The target is a DUF6916 domain-containing protein from Rhodobacterales.

Target sequence: MDQDFTISDFQPQLKSPFSLVLGEEELALDLVEVTPKGQGARDGGAFALLWEGPLDPILDQGVYAMKSKALGQFEVFIVPVGQVDDVTQYEAVFT

Starting nanobody (numbered sequentially along the chain): QVQLVESGGGLVQAGDSLRLSCAASGLTSSVLAMGWFRQAPGREREFVASIILILDTTYGTDSVKGRFAISRDNAKNTMYLQMNSLKPEDTAVYYCAAYAYDSSGRIEEYWGQGTQVTVSS

In silico complex, binder last:
């Protein structure tokens, strides 16, 4: 519901398990990078998160429900940014 | 009310270029991103390219990298998709999308009605 996240909420979650809720299934993503992106609309500034997931499926850009034990369930906007080695990379943006 | 209106589609030959426009109205200052999707007959809609407004960062799917470029004119609230070296497999309805935070901090999606691009060989 309310998503007043800051970059500090995610920095301790590096390498912690996250999942996207895709209807009846879940897709596991690993948080591998947290990057400040300067001033945005949110308090504490804009930031980006880099995720790694499986090579298949490749998710389209969109808003997804994501969950973790530490942060609960929240909406995230993600963009597929490429495939490296054995993973698909996605960027989540909070502005 | 929020409206996205695409234009610039048409019938062209393989190798030609087209420039699509997406005019946005009614969006508030909470816009996160805008992007282009496409849907070919009998296929699922697929992501093409996007721009993250505050970050001024663009992304494009692998199948269009090097050929398509997304850009935005902030003064006109218009997003563009420059499509070069068009191929028959680029034939689709192209949709403009926008993503904005609502008053409760949730992310709302807005979609245009689409513009047809047909590339003949």
């Amino acid at each position: 519901m309310d998503q007043d996240f800051t970059i500090s909420d995610f920095q301790p979650q590096l390498k912690s398990p996250f999942s996207l809720v895709l209807g009846e299934e879940e897709l596991a993503l690993d948080l591998v990078e947290v990057t400040p992106k300067g001033q945005g609309a949110r308090d504490g500034g804009a930031f980006a998160l880099l995720w790694e997931g499986p090579l298949d499926p490749i998710l389209d850009q969109g808003v997804y429900a994501m969950k973790s034990k530490a942060l609960g369930q929240f909406e995230v906007f993600i963009v597929p940014v490429g495939q490296v080695d054995d993973v698909t990379q996605y960027e989540a943006v909070f502005t | 009310q929020v409206q996205l209106v695409e234009s610039g589609g048409g019938l062209v030959q393989a190798g030609d270029s087209l420039r699509l426009s997406c005019a946005a109205s009614g969006l508030t200052s909470s816009v996160l991103a805008m992007g282009w999707f496409r849907q070919a007959p009998g296929r699922e809609r697929e992501f093409v390219a996007s721009i993250i407004l505050i970050l001024d960062t663009t992304y494009g799917t692998d199948s269009v990298k090097g050929r398509f470029a997304i850009s935005r004119d902030n003064a006109k609230n218009t997003m563009y998709l420059q499509m070069n070296s068009l191929k028959p497999e680029d034939t689709a309805v192209y949709y403009c999308a926008a993503y904005a935070y609502d008053s409760s901090g949730r992310i709302e999606e807005y979609w245009g009605q689409g513009t047809q691009v047909t590339v003949s060989s």

All structures and changes in binding described here are predicted, not measured.

## Design 1

The starting nanobody, the first template, takes three CDR3 substitutions: Y to N at position 99, Y to L at 101 and E to Q at 109. Y99 packs on target V63 and F77, Y101 hydrogen-bonds to target R42 and the T95 backbone, and E109 rests against target V63.

With these changes, engagement will likely be severely impaired. No reliable pose emerges, plausibly because two aromatic contacts go at once. The template stays.

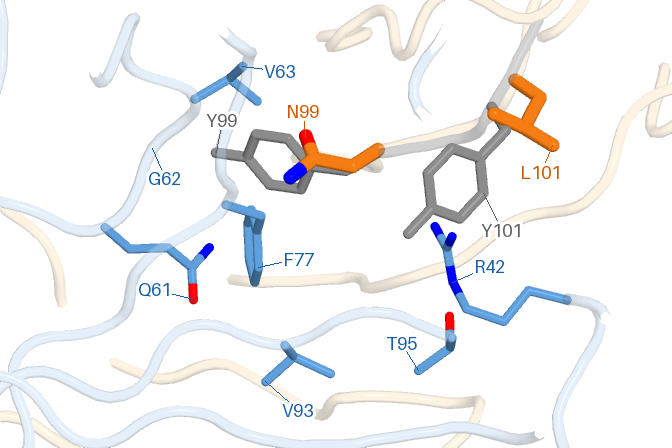
Y to N at 99 and Y to L at 101, overlaid on the template's pose near target R42, V63 and F77, with old side chains gray, new ones orange and target residues blue. Each close-up shows one of several predicted models, with close polar atoms joined by dashes; the description keeps to bonds found in a majority of the models.

## Design 2

The substitutions are L to Q at position 32 (CDR1), Y to N at 99 and R to T at 106 (CDR3). L32 packs on target F77, V93 and T95, Y99 shares target F77, and R106 forms a salt bridge with target E75.

The predicted verdict is strongly unfavorable, and the template is kept. The binder's placement is uncertain, but polar amides probably cover target F77 poorly, and threonine cannot form the salt bridge.

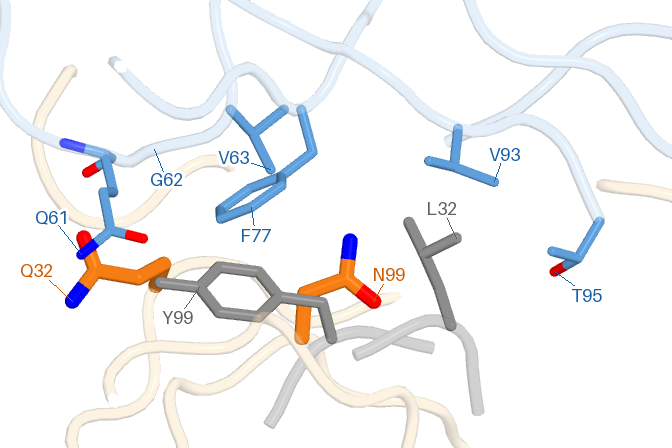
Y to N at 99 and L to Q at 32, near target V63, F77 and V93.

## Design 3

CDR2 takes S to H at position 50, L to I at 55 and Y to P at 59. S50 hydrogen-bonds to target Q61, L55 contacts target K37 and V93, and Y59 lies on target V79 and V81 while hydrogen-bonding to E91.

This set greatly weakens predicted binding and is dropped. No dependable pose is found; histidine may crowd a site suited to serine, and proline may distort the strand.

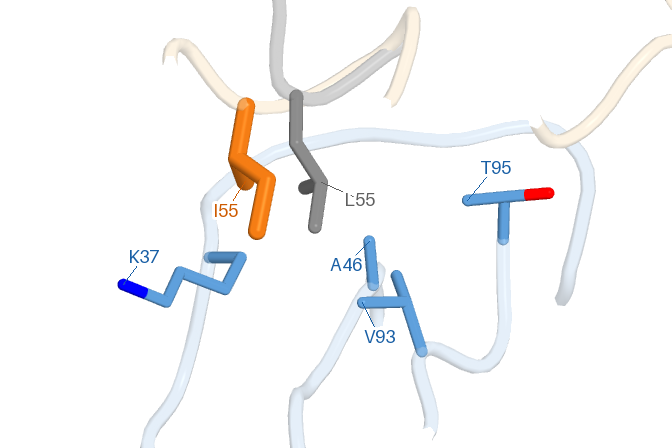
L to I at 55, near target K37 and V93.

## Design 4

Here the substitutions are Y to W at position 59, Y to F at 99 and I to V at 107. The tyrosines cover target V79 and F77, respectively. I107, in CDR3, packs on target V63 and hydrogen-bonds through its backbone to target E75.

Against the template, the result is predicted to be a poorer binder and is set aside. Its pose is unresolved even though each change is conservative, suggesting that exact shape or a tyrosine hydroxyl matters.

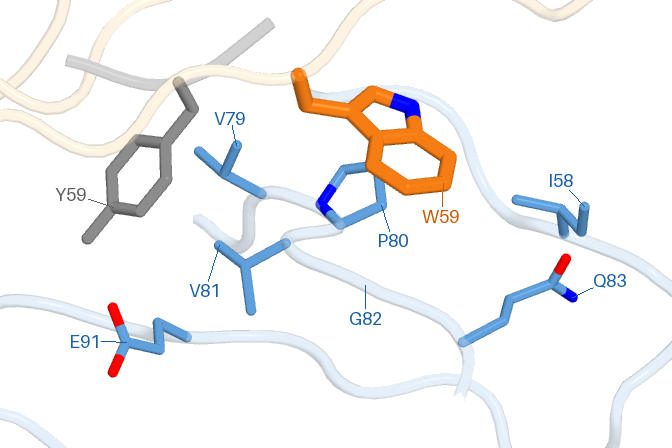
Y to W at 59, near target V79, V81 and E91.

## Design 5

This design combines Y to K at position 59, Y to E at 101 and R to I at 106. The original side chains make polar contacts with target E91, R42 and E75, respectively.

Engagement is expected to be heavily impaired, so the template stands. No convincing pose forms. Although K59 and E101 could complement nearby target charges, that may not repay the lost rings and salt bridge.

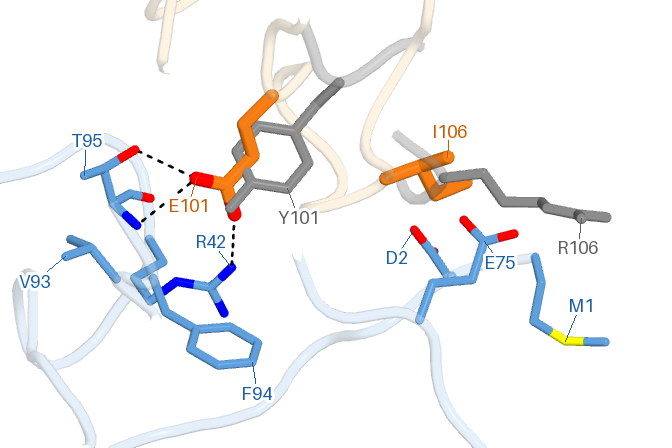
Y to E at 101 and R to I at 106, near target R42, E75 and T95.

## Design 6

The substitutions are I to L at position 52 (CDR2), and G to H at 105 and I to P at 107 (CDR3). I52 packs on target F77 and V93, G105 grazes target Q3, and I107 contacts target V63 and E75.

The computed verdict is strongly favorable, and this becomes the template. The pose shifts: L52 moves onto target V79, H105 hydrogen-bonds to target D4 and packs on R42, and P107 lies against target V63, E75 and V76. Binder Y59 gains a hydrogen bond to target Q61 and Y101 reaches target F94, while contacts with target K37, P80 and V81 lapse. Histidine may fill vacant space and proline may stiffen the loop, but their contributions cannot be separated.

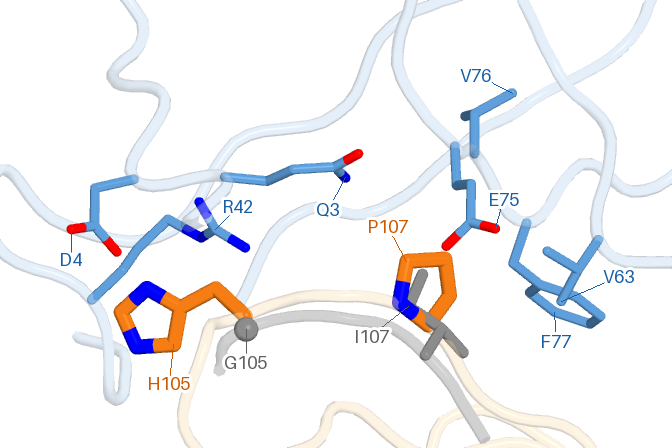
I to P at 107 and G to H at 105, near target D4, R42, V63 and V76.

## Design 7

L to Y at position 52 accompanies H to E at 105. L52 sits on target V79, and H105 contacts target D4 and R42.

The pair sharply weakens modelled binding and is discarded. No pose is well supported; tyrosine may be too bulky, and target D4 may repel glutamate.

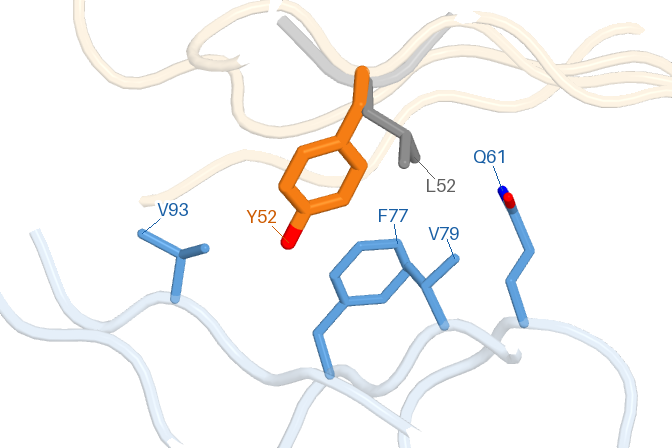
L to Y at 52, overlaid on the template's pose near target F77, V79 and V93.

## Design 8

CDR3 takes S to L at position 104 and E to K at 108. S104 hydrogen-bonds to target D2 and pairs backbone to backbone with target Q3. E108 only brushes target V63.

The pair is predicted to give a better binder and is carried forward. L104 keeps the backbone pairing, and K108 remains peripheral. Binder H105 trades its hydrogen bond to target D4 for packing, and R106 loses its bonds to target M1 and E75. These contacts do not explain the gain, though lysine may suit the acidic target.

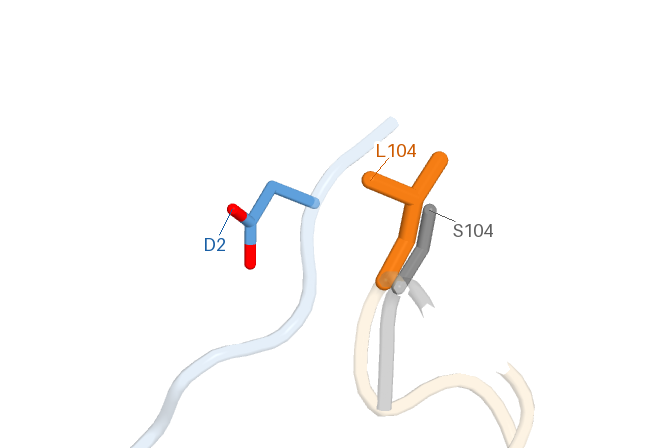
S to L at 104, beside target D2.

## Design 9

The substitutions are V to L at position 31 (CDR1) and E to Q at 109. V31 has no stable target contact, whereas E109 packs on target V63 and hydrogen-bonds to its backbone.

Engagement will likely be impaired, and the template is retained. Neither new residue holds a contact. Glutamate's charge may make it the better partner for the backbone, although an indirect effect of L31 remains possible.

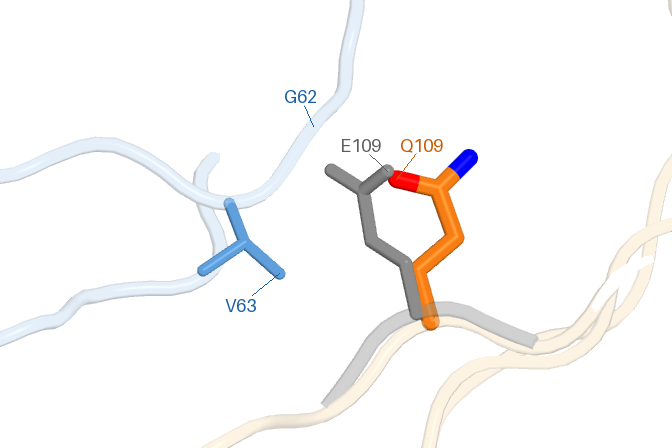
E to Q at 109, near target G62 and V63.

## Design 10

L to S at position 52 is paired with Y to N at 101. L52 contacts target V79, while Y101 packs on target F94 and T95 and hydrogen-bonds to the V93 backbone.

The predicted verdict is very unfavorable, leaving the template in place. The complex is poorly defined, perhaps because small polar residues leave both hydrophobic patches uncovered.

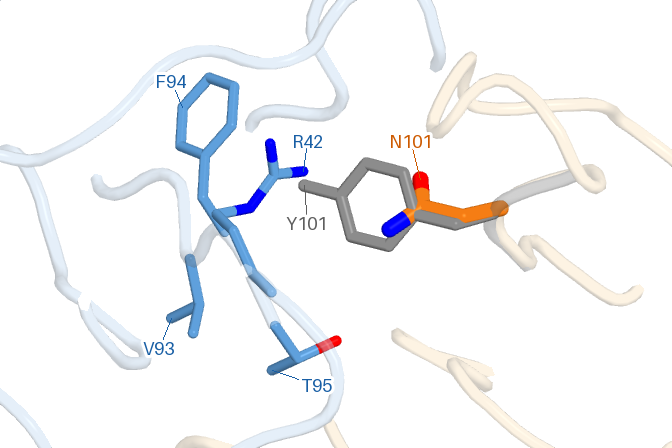
Y to N at 101, near target V93, F94 and T95.

## Design 11

This design makes L to Q at position 32 and P to Y at 107. L32 packs on target F77, and P107 on target V63, E75 and V76.

The changes markedly weaken predicted binding and are not kept. No trustworthy pose results. Glutamine loses hydrophobic character, and tyrosine may not fit proline's compact site.

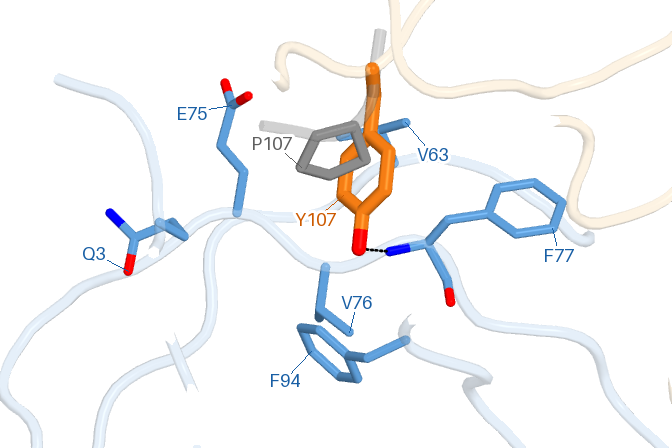
P to Y at 107, near target V63, E75 and V76.

## Design 12

The substitutions are S to N at position 30 (CDR1), and I to V at 54 and L to E at 55 (CDR2). S30 skims target A41, I54 packs on target V93 and T95, and L55 hardly reaches target E91.

Against the template, this is predicted to be a better binder, and it takes over. N30 packs on target T95 and hydrogen-bonds to its backbone, while V54 keeps target V93. Binder L104 now packs on target D2, and H105 hydrogen-bonds to D2 and touches Q3. These additions may outweigh placing E55 near the like-charged target E91.

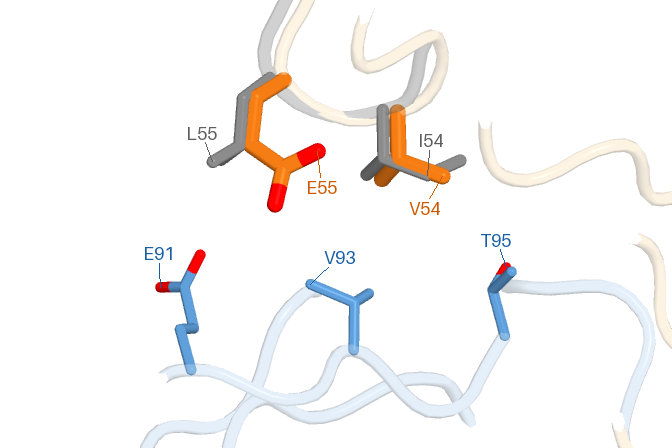
I to V at 54 and L to E at 55, near target E91, V93 and T95.

## Design 13

E to R at position 55 joins P to I at 107. E55 lies near target E91, and P107 contacts target V63, E75 and V76.

Engagement is expected to be greatly impaired, so the template remains. No firm pose is obtained. Arginine should relieve the charge repulsion, which casts suspicion on losing proline, but neither change is tested alone.

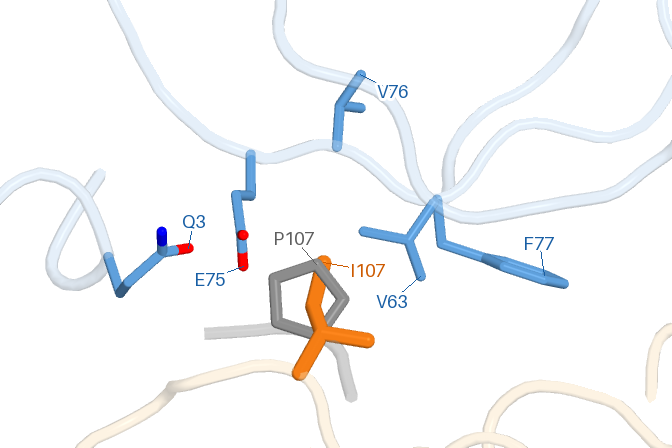
P to I at 107, near target V63, E75 and V76.

## Design 14

The substitutions are L to Y at position 32, Y to Q at 99 and H to T at 105. L32 and Y99 flank target F77; H105 hydrogen-bonds to target D2 and packs on Q3, D4 and R42.

The computed verdict is strongly unfavorable, and the template holds. The pose is indeterminate. Packing around target F77 is probably disturbed, and threonine lacks histidine's reach.

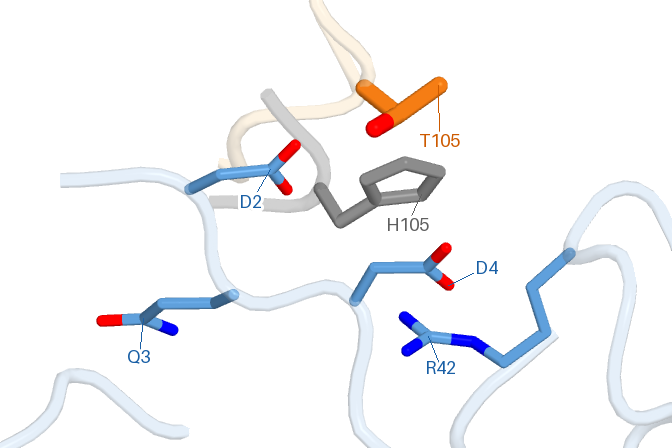
H to T at 105, overlaid on the template's pose near target D2, Q3, D4 and R42.

## Design 15

This design carries V to G at position 54, Y to N at 59 and H to F at 105. V54 packs on target V93, Y59 contacts target Q61 and V79, and H105 bonds to target D2.

The combination greatly weakens modelled binding and is dropped. No clear pose appears. Glycine and asparagine likely sacrifice packing, and phenylalanine offers a ring without histidine's hydrogen bonding.

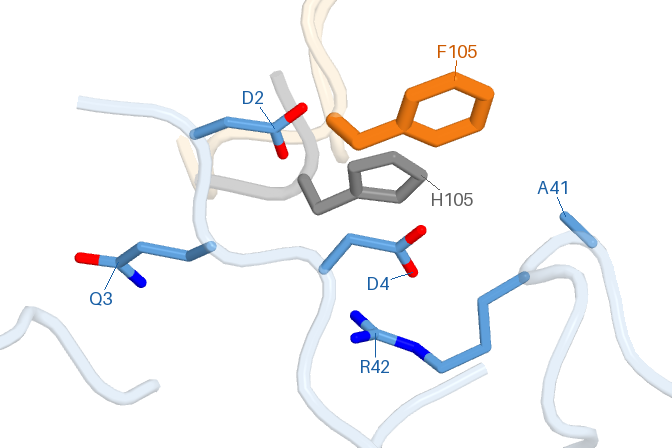
H to F at 105, overlaid on the template's pose near target D2, D4 and R42.

## Design 16

The substitutions are L to R at position 32, L to P at 104 and E to R at 109. These residues contact target F77, target D2 and Q3, and target V63, respectively.

The result is predicted to be a far poorer binder than the template, which stays. Its placement is unreliable. Arginine may suit neither site, and proline could disrupt the backbone pairing with target Q3.

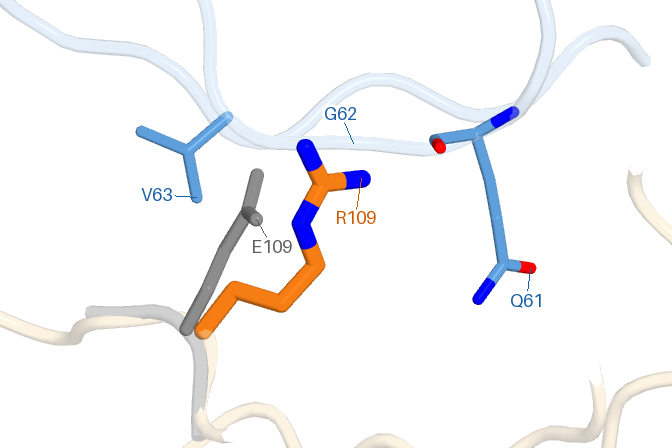
E to R at 109, overlaid on the template's pose near target G62 and V63.

## Design 17

L to N at position 52 accompanies L to S at 104. L52 packs on target V79; L104 packs on target D2 and pairs with the Q3 backbone.

Engagement will likely be severely impaired, and the template is unchanged. N52 makes no lasting contact, whereas S104 keeps the pairing and hydrogen-bonds to target D2. Binder N30 and H105 lose their hydrogen bonds, despite a few contacts gained elsewhere. Since design 6 tolerates S104, position 52 is the likelier cause.

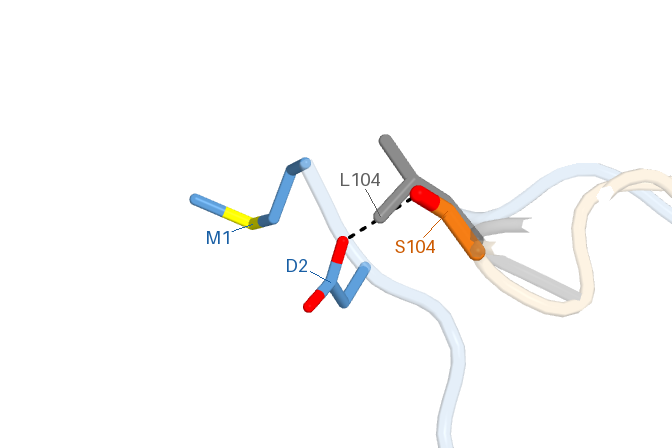
L to S at 104, near target M1 and D2.

## What the predictions favor

Design 12, which includes the substitutions of designs 6 and 8, is best overall and is predicted to bind far better than the starting nanobody.

Final sequence: QVQLVESGGGLVQAGDSLRLSCAASGLTSNVLAMGWFRQAPGREREFVASILLVEDTTYGTDSVKGRFAISRDNAKNTMYLQMNSLKPEDTAVYYCAAYAYDSLHRPKEYWGQGTQVTVSS

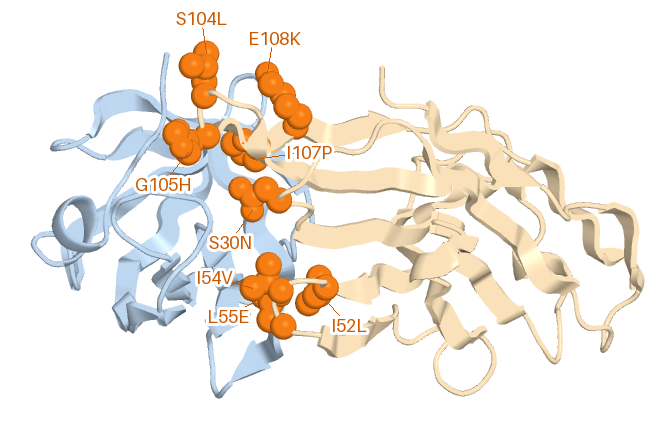
The final complex, with the target pale blue, the binder pale orange and side chains that differ from the start as orange spheres.

The predictions favor hydrophobic cover for the target's strands: binder L32, A33 and Y99 on target F77, L52 and Y59 on V79, V54 on V93, Y101 on F94, and a compact P107 against V63 and V76. Around this core, they favor well-placed hydrogen bonds: binder S50 and Y59 to target Q61, N30 to the T95 backbone, Y101 to the V93 backbone, and E109 to the V63 backbone. The target's N-terminus is served by backbone pairing at binder position 104 and a polar ring at 105.

The predictions disfavor polar or bulky replacements at binder positions 32 and 52, replacing Y59, Y99, Y101, H105 or P107, and losing the acid at 109. Because substitutions always come in groups, these preferences are inferred and none is isolated.